The target was an OmpA family protein from Flavobacteriaceae, or possibly a single domain of it. Its binding site combined the open edge of a β-sheet with the flank of a neighbouring helix, and the binder was a 93-residue miniprotein.

Target sequence: MNGTEGSKVEVASHTDSRGSRTSNQALSERRAQSVANYLISKGINSSRIVANGYGETRLKNRCADGVSCTEREHRANRRTEFRLINN

Starting binder: LFRKSAKKIAKILRKFGVPATVTPVLDKNGNIDYIVSFDPDAAGLSPGPGSAAERKRRIKFGKKILDDIYEEMKKFFKELKKLAKKKKKHHHN

This is the structural model for those sequences.
Amino acid sequence: MNGTEGSKVEVASHTDSRGSRTSNQALSERRAQSVANYLISKGINSSRIVANGYGETRLKNRCADGVSCTEREHRANRRTEFRLINN
Amino acid sequence: LFRKSAKKIAKILRKFGVPATVTPVLDKNGNIDYIVSFDPDAAGLSPGPGSAAERKRRIKFGKKILDDIYEEMKKFFKELKKLAKKKKKHHHN
């Protein structure tokens, strides 16, 4: 876990808060892996790219379980990100 | 990502009609990383409902976007590798 040299790109996927935590985790993991797998198939070194799903654990707004929100507010949480990991 | 790389990836997404944001963040070492965020459903990068034909069109659309992103990602990794080599030289001096 620790001690990795060099930077990697994380493909991180997130869901909104609707649905079960387990279902959202699995969905986000599949989404992230699908993007990463395609980039690897094109030629990105698999050691330089990682895929992680975060389910509903990193919402950008107040739209957690039990909060009434619009579809647009939920859509803000449904996202995929490209970010650098420098561990 | 580098700022330039993140901006180019966001521009690619926007060219295909996919809203995208670039957000600066500080990592644990105080360095600035630029995060590209977008809706994967709008980019056709998620399975979705519909006929087999609709799913196939969505996958094809998403692959076109990822092909362009791949080229920018490749450039990013080349630049990152160059910087890593320069850092190793300076540490050995």
């Amino acid at each position: 876990m620790n001690g990795t040299e060099g930077s990697k790109v994380e493909v991180a996927s997130h869901t909104d808060s609707r649905g079960s935590r387990t279902s959202n985790q699995a969905l986000s993991e599949r989404r992230a892996q699908s993007v990463a797998n395609y980039l690897i198939s094109k030629g990105i070194n698999s050691s330089r790219i990682v895929a992680n799903g975060y389910g509903e654990t990193r919402l950008k707004n107040r739209c957690a379980d039990g909060v009434s929100c619009t579809e647009r507010e939920h859509r803000a949480n449904r996202r995929t990100e490209f970010r650098l990991i420098n561990n | 990502l580098f700022r330039k790389s993140a901006k180019k990836i966001a521009k690619i997404l926007r060219k295909f009609g996919v809203p995208a944001t670039v957000t600066p963040v500080l990592d644990k070492n105080g360095n600035i990383d630029y995060i590209v965020s977008f809706d994967p459903d709008a980019a056709g990068l998620s399975p979705g409902p519909g006929s087999a034909a609709e799913r196939k069109r969505r996958i094809k659309f998403g692959k076109k976007i990822l092909d362009d992103i791949y080229e920018e990602m490749k450039k990013f990794f080349k630049e990152l590798k160059k910087l890593a080599k320069k850092k190793k030289k300076h540490h050995h001096n």

All structures and changes in binding described here were predicted by computer, and none was measured in the laboratory.

In the starting complex, V36 and F38 on the binder's second strand made backbone hydrogen bonds to target F82 and T80, extending the sheet. The binder's second helix laid L66, Y70, M73, F76 and F77 across a largely hydrophobic surface that included target V9, V35, Y38, I44 and L84. Salt bridges joined binder D41 to target R31 and R78, and binder D67 to target K42. Each mutant was built from, and compared with, the best design so far, called the baseline.

For D67T, the predicted outcome was no change in affinity. Threonine kept the second-helix aspartate's hydrogen bond to target Y38, but gave up the packing against that ring and the salt bridge to target K42. The ion pair apparently contributed little, as is common where water competes for the charges. The starting design remained the baseline.

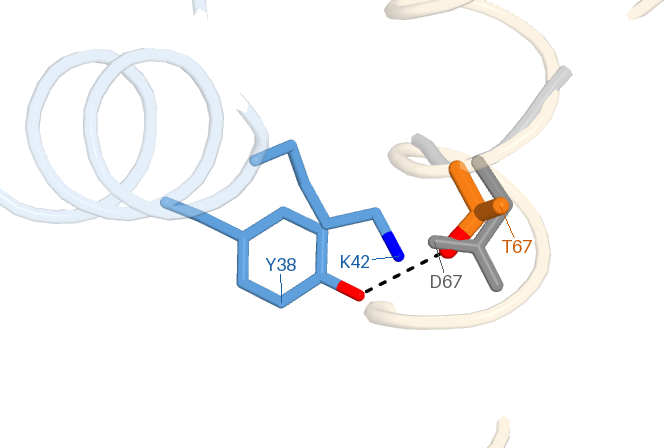
D67T beside target Y38 and K42, with the old side chain in gray, the new one in orange and target residues in blue. These views use one predicted model apiece and draw its polar contacts as dashes; the text follows the consensus of the predictions, so the two can differ.

V36N/F38N/L66V/F76Y was predicted to be highly detrimental to binding and was discarded. The mutant could not be placed reliably on the target, so its contacts were unknown. Two hydrophobic residues of the pairing strand had become asparagine, which is polar and poorly suited to β-strands. That was a plausible cause, although the two helix mutations could have shared the blame.

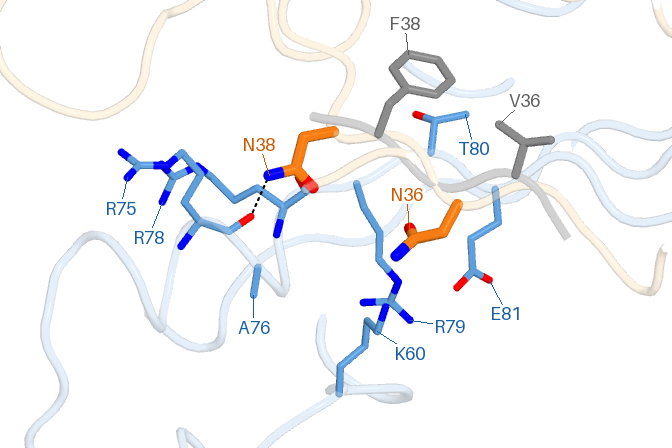
F38N and V36N near target R78, R79, T80 and E81.

F77Y was expected to leave the binder about as potent as the baseline. Either ring at this second-helix position lay against target V9, I44 and R48, and the tyrosine added a hydrogen bond to the backbone of R48. The new bond may only have repaid the cost of stripping water from the hydroxyl. Phenylalanine was retained.

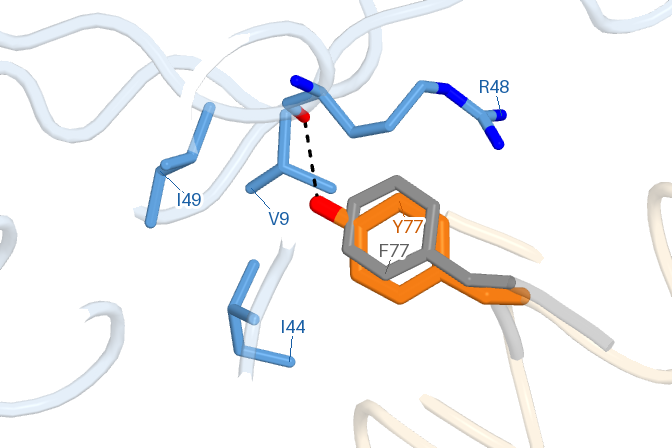
F77Y among target V9, I44, R48 and I49.

With L1W/D39M/L45F/Y70L introduced, the modelled affinity fell sharply. In the binder's loops, W1 settled against target V9 and F82, M39 reached target R75, and F45 spread from target V35 to S34 and Y38. Against these gains, binder position 70 lost its hydrogen bond to the backbone of target K42, and binder V36, S37 and P40 lost contacts along the target's edge strand. The bulkier residues may have disturbed the fit, but no single mutation could be blamed, and the set was dropped.

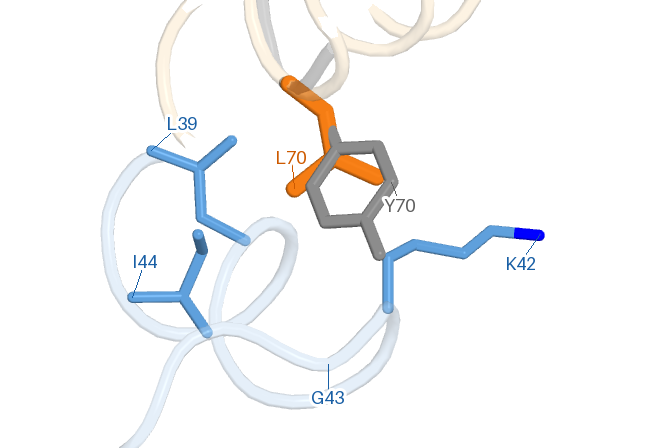
Y70L beside target L39, K42, G43 and I44.

Next came D67S, which was predicted to do essentially nothing to binding. The short serine only grazed target Y38 and K42, whereas aspartate had bonded to both. This suggested that even the hydrogen bond preserved by threonine was dispensable. The baseline stood.

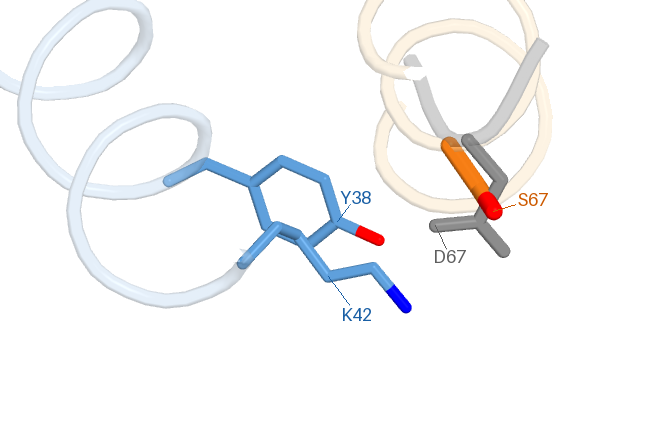
D67S with target Y38 and K42.

The binder with L66A was predicted to bind more weakly than the baseline. Leucine had reached from the second helix to both V35 and Y38 of the target, while alanine touched only Y38, and neighbouring binder D67 also lost its packing on that ring. A larger nonpolar side chain seemed necessary to fill the space between the two helices, and leucine stayed.

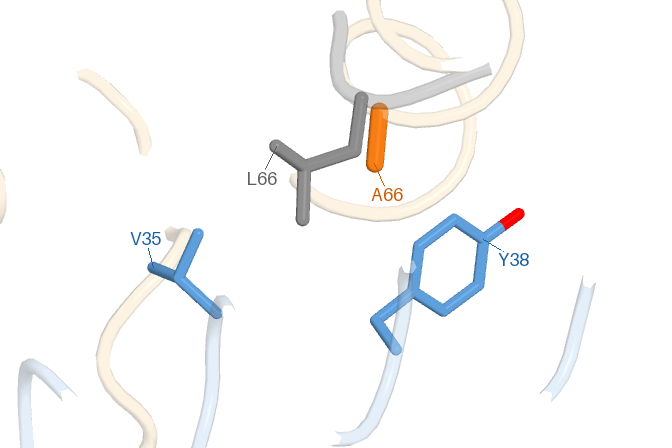
L66A opposite target V35 and Y38.

For D67N, the computed result was unchanged affinity, and the mutation was not kept. The neutral amide made a hydrogen bond to target K42 in place of the salt bridge and no longer engaged target Y38. As with threonine and serine, the negative charge appeared unnecessary.

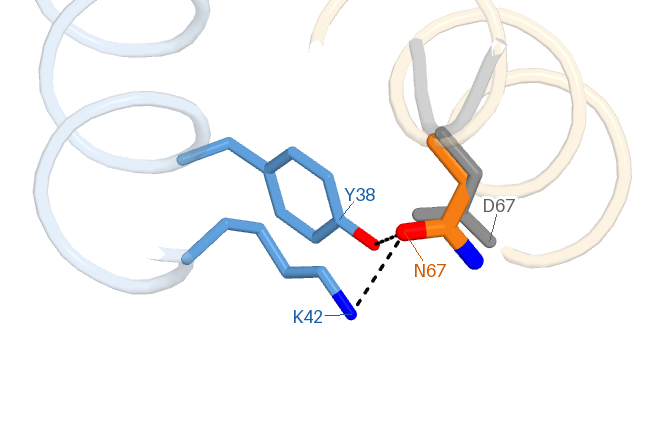
D67N next to target Y38 and K42.

I35V was likely to be neutral for binding, according to the prediction. On the binder's pairing strand, valine rested against target E81 and R83 just as isoleucine had. Both are β-branched residues that suit a sheet, and the extra carbon of isoleucine seemed to add little. The baseline did not change.

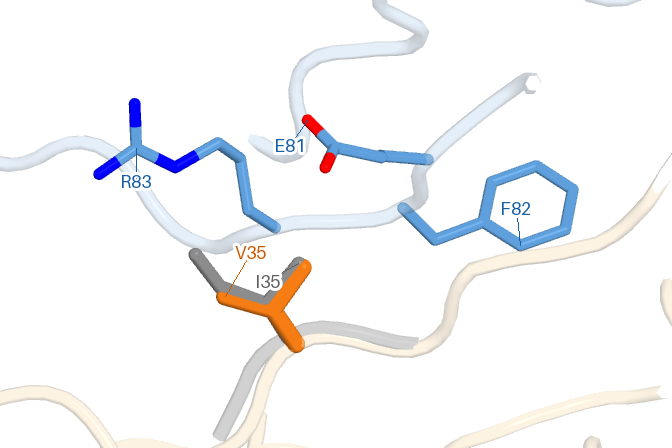
I35V alongside target E81, F82 and R83.

L13F was expected to make the binder more potent. Leucine, in the first helix, had made no consistent contact with the target, but phenylalanine reached target F82. Contact between the aromatic rings presumably outweighed the loss of binder S37's hydrogen bond to target E81 and of binder P40's packing on target T80. This mutant became the baseline.

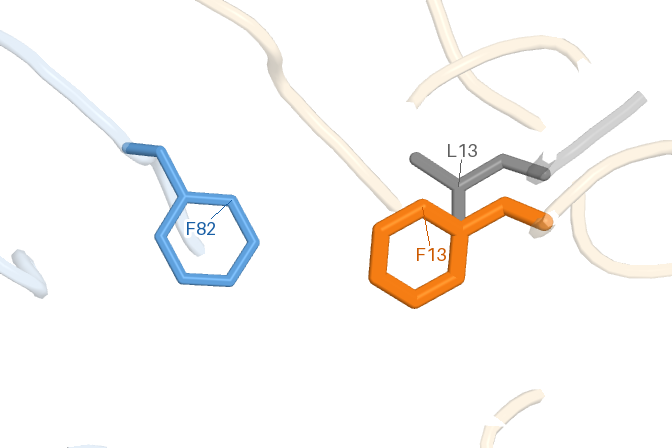
L13F and target F82.

With D27K introduced, the predicted affinity held steady. In the new baseline, this first-strand aspartate merely brushed target N86, and lysine instead formed a hydrogen bond to the backbone of target L84. Tethering so flexible a side chain may have cost about as much as the bond returned. The mutant was set aside.

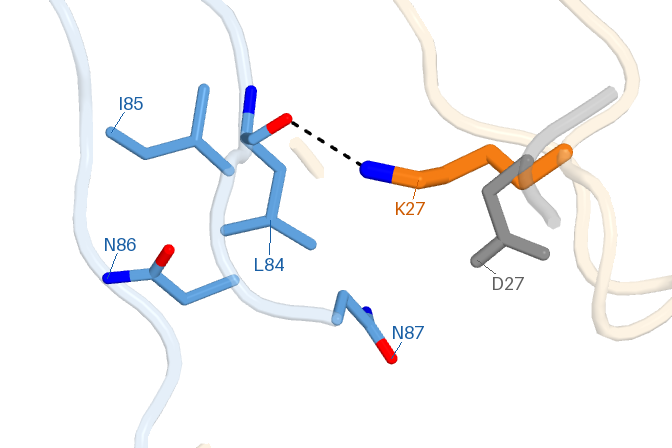
D27K near target L84, I85, N86 and N87.

When V36L/F38D/L66I/K74D was examined, the prediction was greatly reduced binding, with no dependable arrangement of the complex. Aspartate at binder position 38 would have put a charge where phenylalanine had covered target T80 and F82, an unfavorable exchange on a largely nonpolar surface. However, the packing residues at binder positions 36 and 66 changed shape too, and position 74 reversed its charge, so the cause was unresolved. None was carried forward.

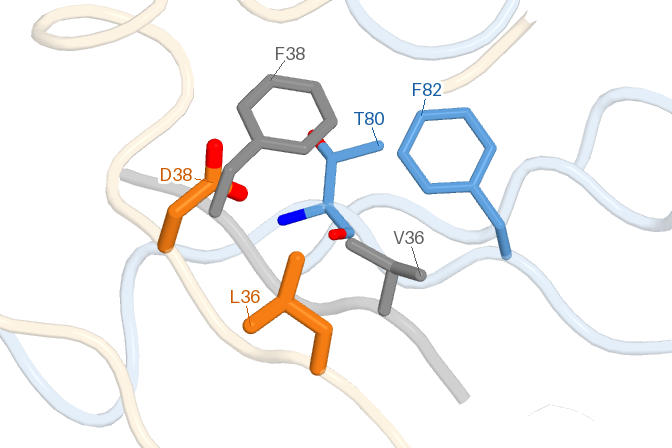
F38D and V36L with target T80 and F82.

The binder with D27K/F38V/D41E/K89L was predicted to bind more strongly than the baseline. Binder K27 now made hydrogen bonds to target N87 and the backbone of N86, and binder F2 gained packing on target S7, L84 and I85. Binder V38 preserved the backbone bond to target T80 without the former ring's packing, E41 lacked the salt bridges to target R31 and R78, and position 89 still had no lasting contact.

The grip seemed to have shifted toward the target's terminal segments. D27K alone had been neutral, so the gain apparently required at least one of its companions. All four mutations joined L13F in the baseline.

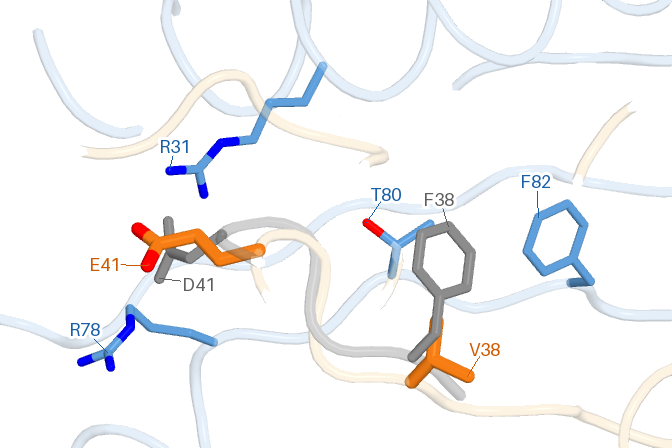
F38V and D41E with target R31, R78, T80 and F82.

For I32T, the predicted outcome was much the same affinity. Both side chains at this second-strand position made only glancing contact with target N86, so the change in polarity probably had little to act on. Isoleucine was kept.

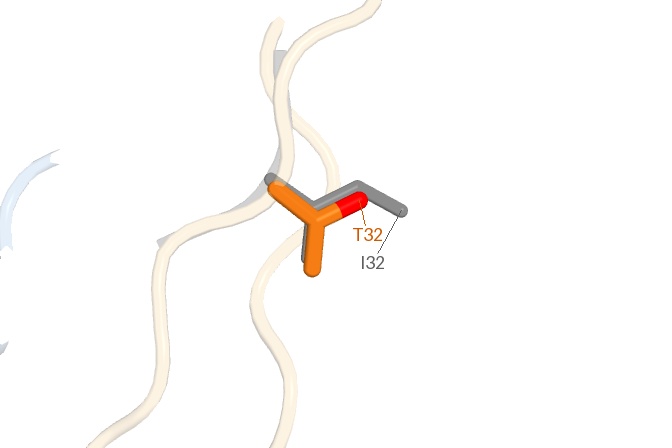
I32T, with no target residue close enough to be drawn.

F13H was predicted to be neutral for binding. Histidine lay against target F82 as phenylalanine had, while elsewhere binder P40 gained contact with target R78 and binder L66 lost contact with target L39. Taken with the earlier advantage over leucine, this suggested that a flat ring mattered more here than hydrophobicity alone. The baseline kept F13.

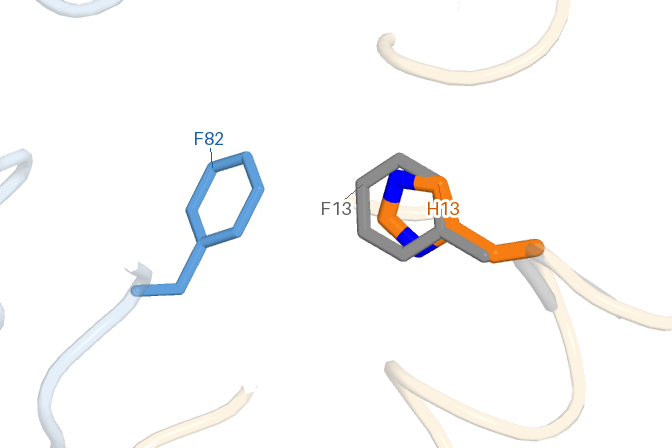
F13H beside target F82.

V36R was expected to render the binder far less potent and was rejected. Valine had sat in the middle of the paired strand, bonded through its backbone to target F82, but the mutant yielded no trustworthy bound structure. A long, charged side chain probably could not be accommodated beside target F82 and L84 without disrupting the pairing.

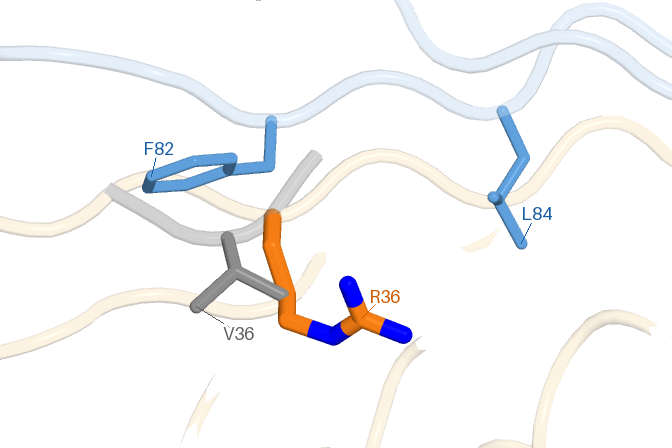
V36R near target F82 and L84.

With I9P/D67Q/M73K/K74R introduced, the computed affinity dropped steeply, and the binder's position again became uncertain. Binder M73 had nestled among target V9, L39 and I44, a poor environment for lysine, while proline could have broken the binder's first helix. Either seemed a likelier cause than the mutations at tolerant position 67 or peripheral position 74, though neither was tested alone. The baseline was retained.

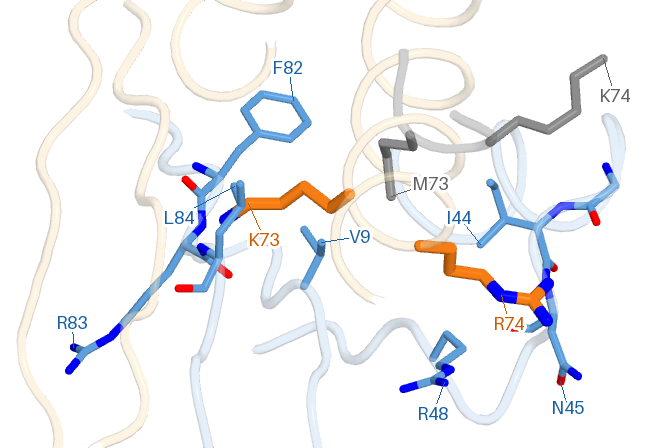
M73K and K74R, laid onto the earlier design's pose, near target V9, I44, R48 and F82.

Y70L was then examined alone and was predicted to have little effect on binding. Leucine kept the tyrosine's packing on target K42 and I44 and traded G43 for L39. The hydrogen bond to the backbone of K42 disappeared, as did binder D67's salt bridge. Nonpolar contact thus appeared sufficient, which hinted that Y70L had not by itself sunk the earlier mutant containing it, although the baseline had since changed. Tyrosine stayed.

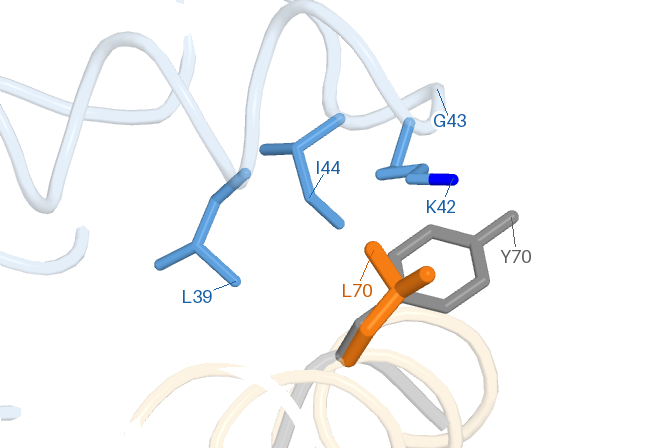
Y70L among target L39, K42, G43 and I44.

The binder with V36L was modelled as weaker than the baseline and was not adopted. Leucine preserved the backbone bond to target F82 and added packing on that residue, but binder F2 lost its contacts with target S7, I85 and N86. The larger side chain may have nudged the binder out of position, gaining a local contact at the expense of others.

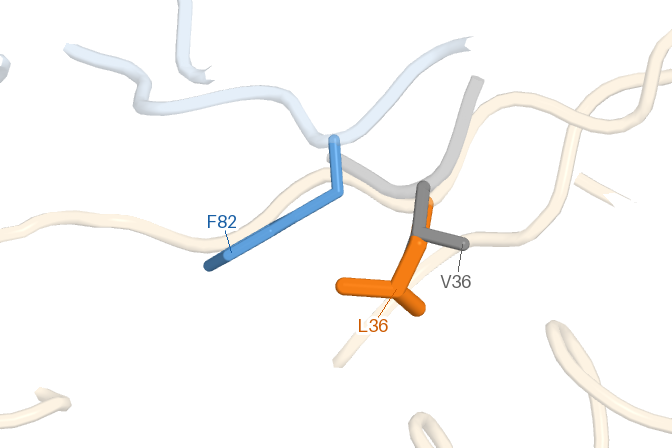
V36L next to target F82.

The best design overall therefore carried L13F/D27K/F38V/D41E/K89L. It was predicted to bind far better than the starting design, through a confidently modelled interface.

Final binder: LFRKSAKKIAKIFRKFGVPATVTPVLKKNGNIDYIVSVDPEAAGLSPGPGSAAERKRRIKFGKKILDDIYEEMKKFFKELKKLAKKKKLHHHN

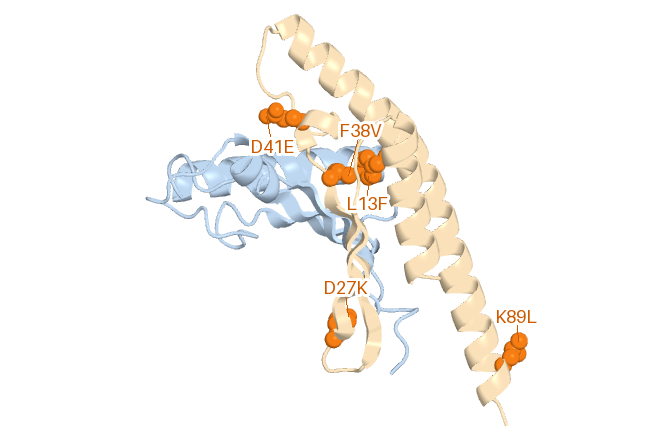
The whole final complex, with the target in pale blue, the binder in pale orange and side chains that differ from the start as orange spheres.

For this target, the predictions favored a binder strand whose positions 34, 36 and 38 paired with the backbone of target L84, F82 and T80. Compact valine was preferred at binder position 36, where leucine was worse and arginine far worse. Valine also served at position 38, whereas asparagine and aspartate there appeared only in combinations that fared very poorly. Beside the strand, the predictions favored an aromatic ring at binder position 13 against target F82, and the best design held the target's terminal segments through binder F2 and K27.

On the binder's second helix, the favored pattern was hydrophobic: leucine at 66 against target V35, Y38 and L39, tyrosine or leucine at 70, methionine as found at 73, and an aromatic residue at 77. Individual polar contacts seemed to count for less, since position 67 accepted several small polar residues and added hydrogen bonds alone brought no predicted gain. The changes to avoid were bulk or charge at binder position 36, truncation at 66 and, less certainly, charge at 38 or 73 and proline within the first helix.